Target, a pyridoxamine 5'-phosphate oxidase from Gammaproteobacteria: MKVLRSSSWKEREIFSFLNSIEVPMRIAANADNCPLICSIWFKFDQGSQIIMGATQGSSRLSQILQKTSKCAFEISTNNTPYRGVRGQAQVTLGKDNAKETLQVLIDRYLGDTNNDLANWLMNRADKEVLIELRPDWISSWDYSSRM

Starting design, a 94-residue minibinder: HEEEEELSEEEIEEEQKEFVEDLNKEGKKHIKKLEKAVEEGGNPEKIKKQIKQYQKIFFYLMQQYDDNEELQELAKEFMSKMEEIMEKAEEKHH

The two are predicted to dock like this:
């Protein structure tokens, strides 16, 4: 991925943010002449530099991503200090590792859990599709020193 | 054939309807379990943690099915009922 010159963070700090942040990603994809914005859980694989998510195969997001190969994304704090990343990516859907990815996402966003609803969702994981974003470029902002 | 490789609108609608129906059954089970825990004097901190986890899952699902009004209403009803349960759990320990 290309880090823009206007980025507040260099690659190392961007990767650290992506690995540690627990807010959902906003993904924007073109849906019949107008973008749909959707919040999804994500994990970042630093080795491949792929941002991974999961969605149900029958979801509207899945339907849109089957027909488009490009998206924008944004991951930012909900509270001050304002910090975040944004970019544009190639996006693909797949079935390989969707169940394993869903489990990682559940653990990441719910923590160590013995949650019956999460277990029920995992029992339906054969209906999940893997979302893979390959960023063409990424940029960041960090207003911590001003807030 | 282009349409042979895509789920039809009818197949998508049927899958979503089945999912919402299954989620309704599962959510009701968890509501009853939480209500019983409150009635039996369960730990409010543990109940609150479980409710927060359920709410995160419902919100995650609501984002993926933004165009399914039945799912939106179902998730809102469950999240609202869980807030009531959490309030009852806190009151019983005061």
């Amino acid at each position: 991925m290309k880090v823009l010159r206007s980025s507040s963070w260099k690659e190392r700090e961007i990767f650290s943010f992506l690995n540690s942040i627990e807010v959902p990603m906003r993904i924007a994809a073109n849906a019949d002449n107008c973008p749909l914005i959707c919040s999804i859980w994500f994990k970042f694989d630093q080795g491949s530099q792929i941002i991974m998510g999961a969605t149900q195969g029958s979801s509207r997001l899945s339907q849109i991503l089957q027909k488009t190969s490009k998206c924008a994304f944004e991951i930012s704090t909900n509270n001050t200090p304002y910090r975040g990343v944004r970019g544009q990516a190639q996006v693909t859907l797949g079935k390989d590792n969707a169940k394993e990815t869903l489990q990682v996402l559940i653990d990441r966003y719910l923590g160590d859990t013995n949650n019956d609803l999460a277990n029920w969702l995992m029992n339906r994981a054969d209906k999940e599709v893997l979302i893979e974003l390959r960023p063409d470029w990424i940029s960041s902002w960090d207003y911590s020193s001003r807030m | 054939h282009e349409e042979e490789e895509e789920l039809s609108e009818e197949e998508i609608e049927e899958e979503q309807k089945e999912f919402v129906e299954d989620l309704n059954k599962e959510g009701k089970k968890h509501i009853k379990k939480l209500e019983k825990a409150v009635e039996e004097g369960g730990n409010p901190e543990k109940i609150k943690k479980q409710i927060k986890q359920y709410q995160k899952i419902f919100f995650y699902l609501m984002q993926q099915y933004d165009d399914n009004e039945e799912l939106q209403e179902l998730a809102k009803e469950f999240m609202s009922k869980m807030e009531e349960i959490m309030e009852k759990a806190e009151e019983k320990h005061h």

The site spanned a helical stretch of the target from Tyr109 to Lys127, a loop and helix from Gly57 to Gln63, and a strand region around Ser39 and Trp41. The binder's first helix lay along the target's Trp120 and Arg124, its second ran from Leu110 and Leu117 to Trp41, and the following loop met Ser58 and Arg60. All structures and outcomes described here were computed, and none was measured. Mutations refer to the binder, and each variant was compared with the baseline, the best design up to that point.

Mutating His30 to Tyr and Tyr54 to Phe left the modelled interface about the same. Tyr30 exchanged contact with the target's Asp116 and Leu117 for a hydrogen bond to Asn115, while Phe54 left Asn115 but stayed against Leu117. The tyrosine hydroxyl at position 54 appeared dispensable.

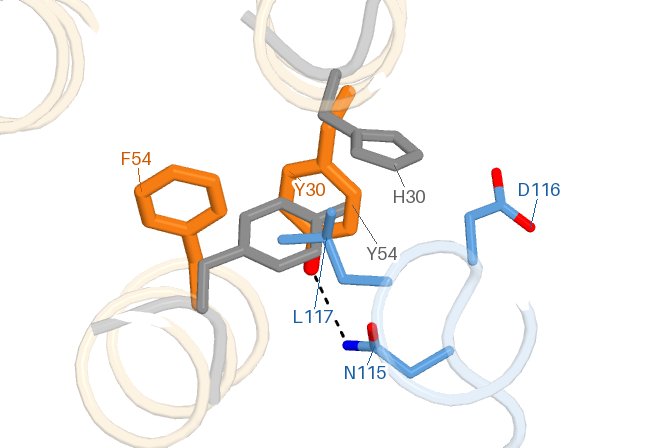
His30 to Tyr and Tyr54 to Phe near Asn115, Asp116 and Leu117, with old side chains gray, new ones orange and target residues blue. Here and below, any dashes link polar atoms that lie close in one sampled model; the text counts only contacts that most of the models share.

Glu6 to Asp with Leu7 to Gln made no appreciable difference. The original loop residues had only grazed the target's Lys67 and Gly57, so there was probably little to lose when their replacements made no steady contact.

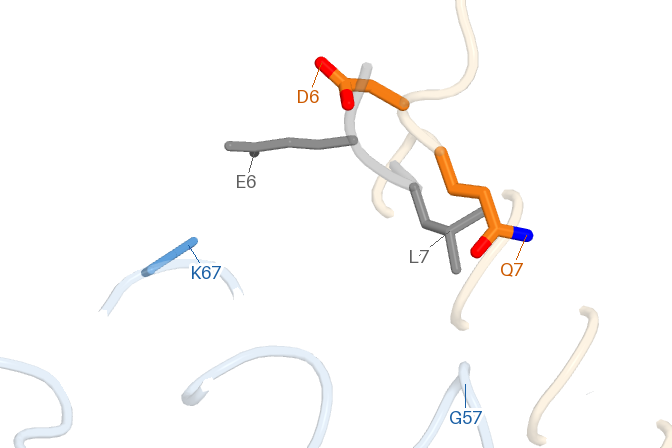
Glu6 to Asp and Leu7 to Gln beside the target's Gly57 and Lys67.

With Lys33 to Tyr, the modelled interface held steady. A salt bridge to the target's Asp116 disappeared and the tyrosine found no partner, suggesting that this ion pair contributed little.

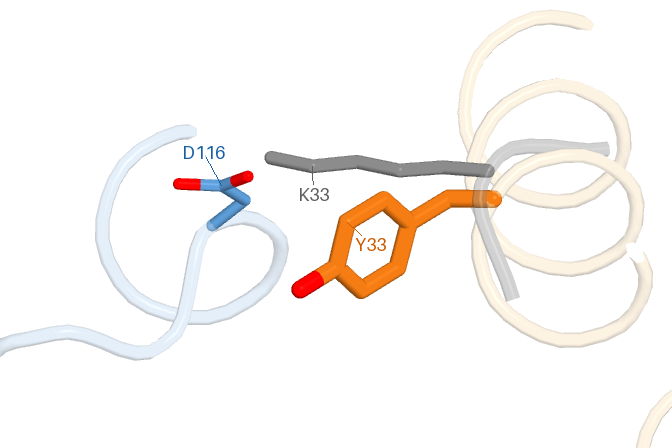
Lys33 to Tyr beside the target's Asp116.

When Ile12 became Val and Asp22 became Pro, the modelled interface deteriorated sharply. The shorter Val12 no longer reached the target's Gln63, and Pro22 still touched Trp120 but lacked the salt bridge to Arg124. Proline cannot donate a backbone hydrogen bond and may have distorted the first helix, although the mutations were not separated.

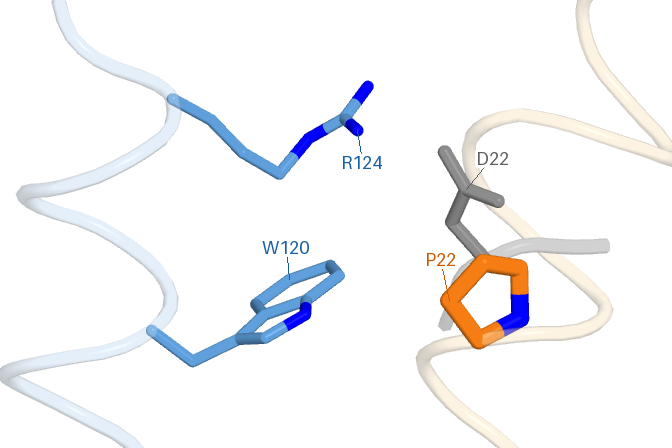
Asp22 to Pro beside the target's Trp120 and Arg124.

Asp67 to Asn had no clear effect. Both side chains rested against the target's Arg60, so this loop contact did not seem to require a negative charge.

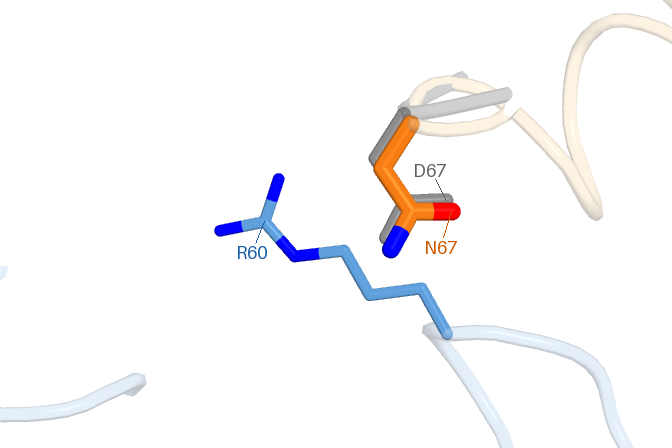
Asp67 to Asn beside the target's Arg60.

The variant combining Phe19 to Leu and Phe58 to Tyr matched the baseline. Leucine preserved the contacts with the target's Trp120 and Arg124, and Tyr58 remained against Leu117. An aliphatic side chain could apparently replace the ring at position 19.

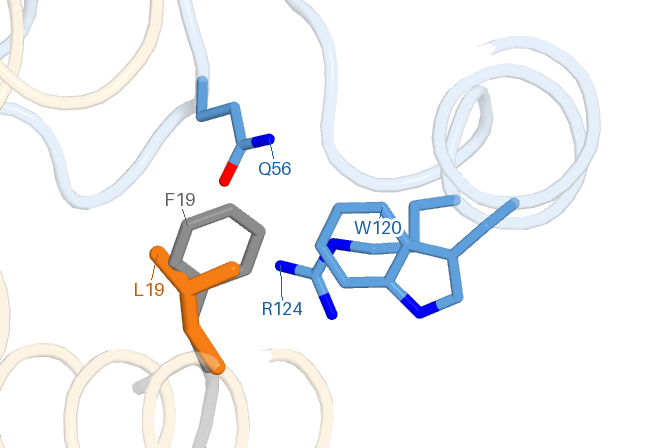
Phe19 to Leu among the target's Gln56, Trp120 and Arg124.

Phe19 to Ile with Gln53 to Ser was likewise neutral. Isoleucine also lay against the target's Trp120 and Arg124. The short Ser53 kept a hydrogen bond to Asn115 but gave up those to Thr113 and the Leu110 backbone, a loss perhaps offset by new contacts from the binder's Tyr60 and Leu61.

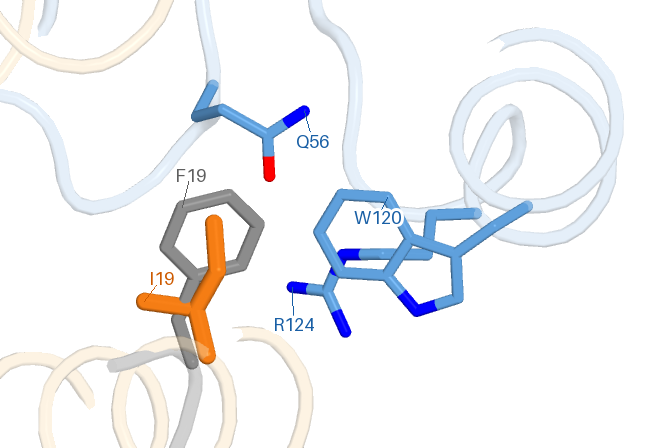
Phe19 to Ile among the target's Gln56, Trp120 and Arg124.

After Tyr60 to Phe and Tyr65 to His, the modelled interface was essentially unchanged. Lacking a hydroxyl, Phe60 lost the hydrogen bond to the target's Ala54 backbone, but added Pro24 and Ser39 to its contact with Trp41. His65 kept a flat ring against Gln56 and Ser59, bonding to Gln56 in place of Ser58.

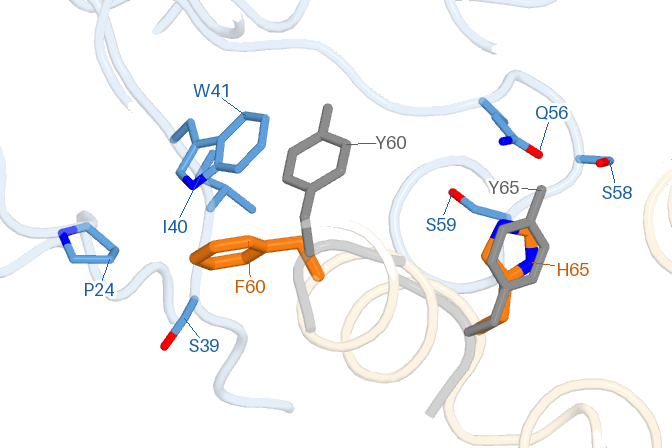
Tyr60 to Phe and Tyr65 to His near the target's Pro24, Ser39, Trp41, Gln56, Ser58 and Ser59.

Under Asp22 to Asn and Tyr65 to Ile, the modelled interface deteriorated. Asn22 lost the salt bridge to the target's Arg124 and only brushed Trp120. Ile65 scarcely reached Gln56 and left Ser58 and Ser59, as though a branched side chain could not cover the surface that a ring had.

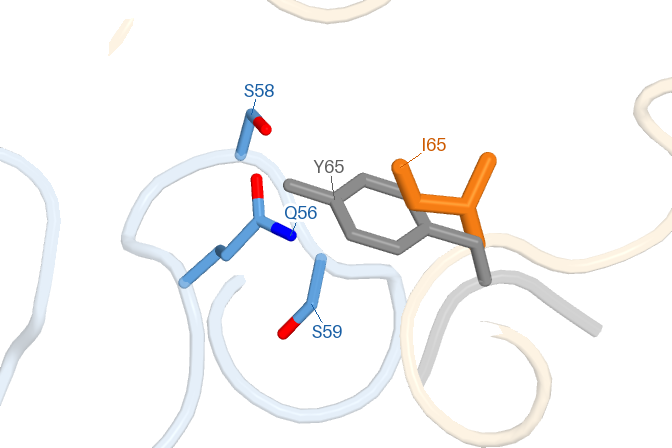
Tyr65 to Ile beside the target's Gln56, Ser58 and Ser59.

Glu15 to Arg, paired with Gln16 to Leu, caused the modelled interface to deteriorate. The salt bridge to the target's Lys127 gave way to neighboring positive charges, and leucine could not reproduce the hydrogen bond to the Ser58 backbone. Either loss could have been responsible.

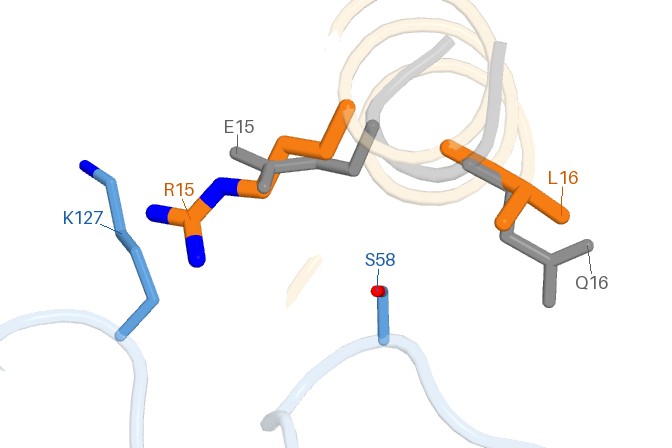
Glu15 to Arg and Gln16 to Leu near the target's Ser58 and Lys127.

With Gln63 to Leu and Tyr65 to Arg, the modelled interface deteriorated. Leu63 added the target's Pro24 to its Ser39 contact, and Arg65 formed a salt bridge with Glu128 but left Ser58 and Ser59. The binder's Gln64 also lost its backbone hydrogen bond with the target's Arg60, so the new contacts may have come at the cost of the loop's fit.

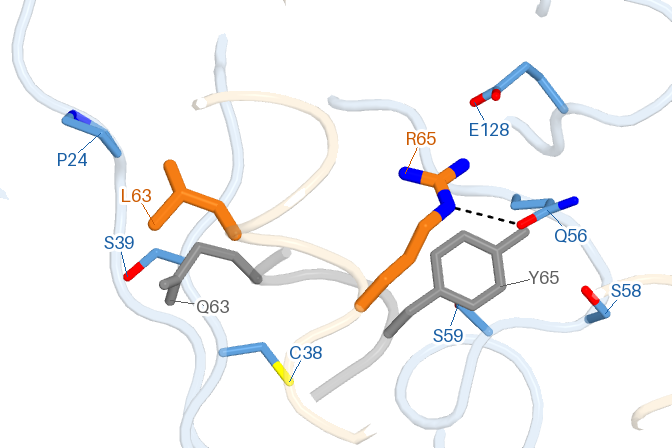
Gln63 to Leu and Tyr65 to Arg near the target's Pro24, Ser39, Gln56, Ser58, Ser59 and Glu128.

Asp22 to Asn alone left the modelled interface much as it was. Asparagine stayed against the target's Trp120, and the salt bridge to Arg124 proved expendable. This pointed to Ile65 as the likelier cause of the earlier deterioration involving Asn22.

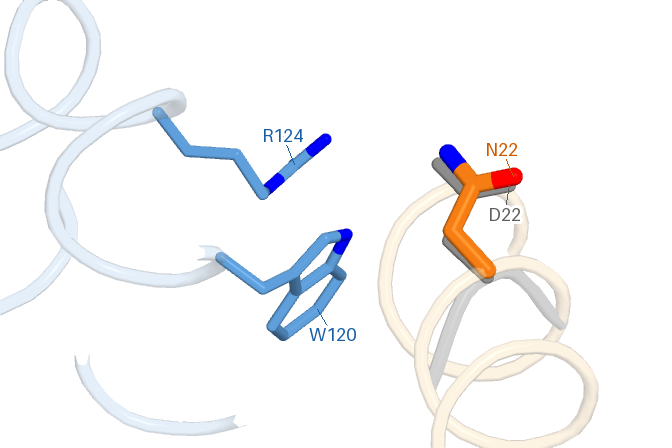
Asp22 to Asn beside the target's Trp120 and Arg124.

On mutation of Tyr60 to Met, the modelled interface improved, and this variant became the baseline. Methionine kept the contact with the target's Trp41 without the hydrogen bond to Ala54, while the binder's Lys49 gained a salt bridge to Asp112. A slender, flexible hydrophobic side chain may have fitted here more easily than a rigid ring.

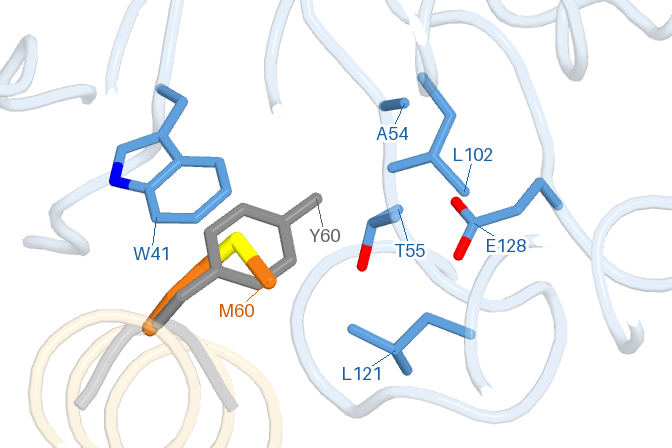
Tyr60 to Met near the target's Trp41, Ala54, Leu121 and Glu128.

With Glu5 to Pro and Phe19 to Ile, the modelled interface improved, and both were carried forward. Glu5 had made no steady contact, whereas proline lightly touched the target's Gln66, Lys95 and Val129. Ile19 retained Gln56 and Arg124 but lost Trp120 and Leu121. These contacts did not readily explain the gain, though proline may have stiffened the N-terminal loop.

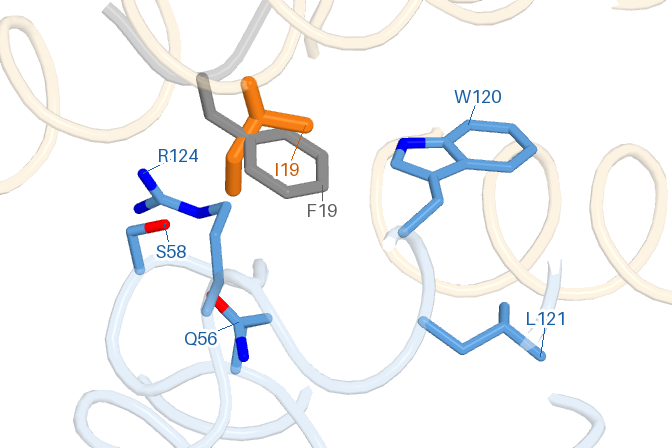
Phe19 to Ile among the target's Gln56, Trp120, Leu121 and Arg124.

Mutating both Gln64 and Asp66 to Trp made the modelled interface deteriorate. Trp64 spread from the target's Ala54 to Leu121 and Glu128 but lost the hydrogen bonds to Thr55 and the Arg60 backbone. Trp66 reached Leu36 but forfeited the salt bridge to Arg60. Broader contact apparently failed to replace these polar pairings.

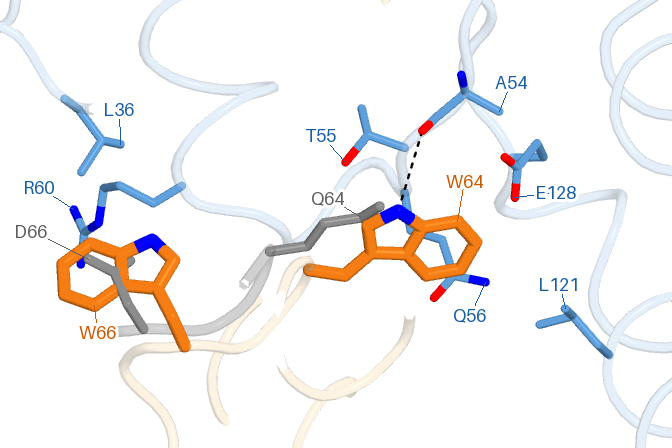
Gln64 to Trp and Asp66 to Trp near the target's Leu36, Thr55, Arg60, Leu121 and Glu128.

Gln63 to Asn was enough to make the modelled interface deteriorate. Both residues hydrogen-bonded to the target's Ser39 backbone, so their own contacts offered no explanation. The shorter side chain may have shifted the helix, since the binder's Met60 lost touch with the target's Pro24.

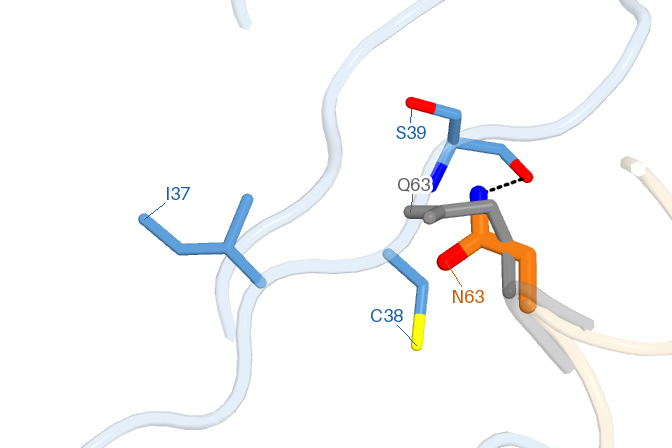
Gln63 to Asn beside the target's Ile37, Cys38 and Ser39.

When Met60 reverted to Tyr and Asp66 became Gly, the modelled interface deteriorated substantially. Tyrosine hydrogen-bonded to the target's Ala54 and Glu128 but abandoned Pro24, Ser39 and Ile40, and glycine removed the salt bridge to Arg60. The reversion presumably undid the earlier gain, and glycine may also have loosened the loop.

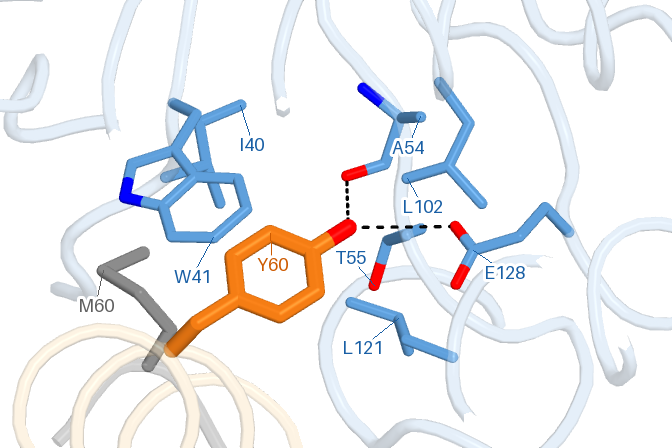
Met60 to Tyr near the target's Ile40, Trp41, Ala54 and Glu128.

Following Glu4 to Val and Tyr65 to Phe, the modelled interface improved, giving a new baseline. Glu4 had made no steady contact, but valine settled against the target's Leu93, Gly94, Lys95 and Val129. Phe65 lost the hydrogen bond to Ser58 yet kept its ring against Ser59 and reached Gln56. The new hydrophobic patch was a plausible cause, though neither mutation was tested alone.

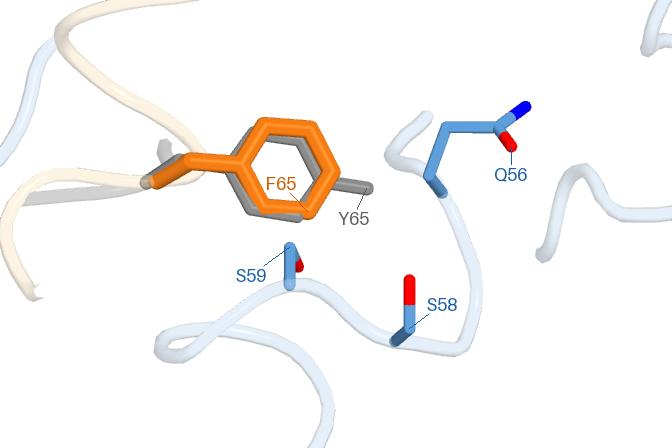
Tyr65 to Phe beside the target's Gln56, Ser58 and Ser59.

The best design overall carried Glu4 to Val, Glu5 to Pro, Phe19 to Ile, Tyr60 to Met and Tyr65 to Phe. Its modelled interface was predicted with confidence and had improved greatly over the start.

Final design: HEEVPELSEEEIEEEQKEIVEDLNKEGKKHIKKLEKAVEEGGNPEKIKKQIKQYQKIFFMLMQQFDDNEELQELAKEFMSKMEEIMEKAEEKHH

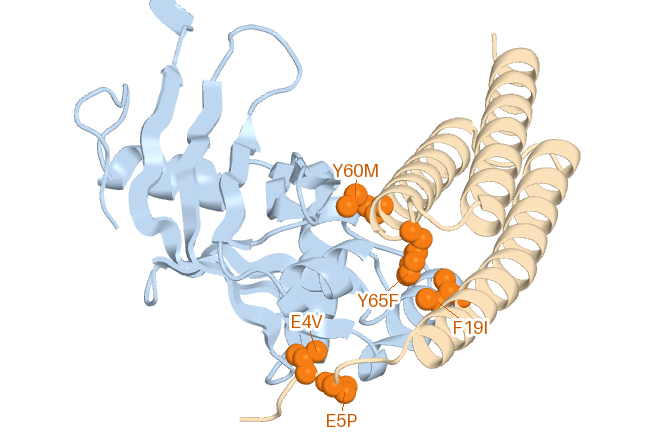
The final complex, with the target pale blue, the binder pale orange and the mutated side chains as orange spheres.

Overall, the predictions favored a binder that covered the target's Leu110, Leu117 and Trp120 with hydrophobic residues such as Leu23, Tyr54 and Ile57, and placed a flexible methionine at position 60 against Trp41. Position 19 accepted several hydrophobic side chains, position 65 fared best with a ring, and Val4 and Pro5 accompanied gains at the N-terminus. Among polar residues, the predictions supported keeping the binder's Gln63 at the target's Ser39 and, on evidence from paired mutations only, Gln64 at Thr55, Asp66 at Arg60, Glu15 at Lys127 and Gln16 at Ser58. The charges at binder positions 22, 33 and 67 mattered little. The predictions disfavored shortening Gln63, and also variants with proline inside the first helix, a positive charge facing Lys127, isoleucine or arginine at 65, tryptophan at 64 and 66, or glycine at 66.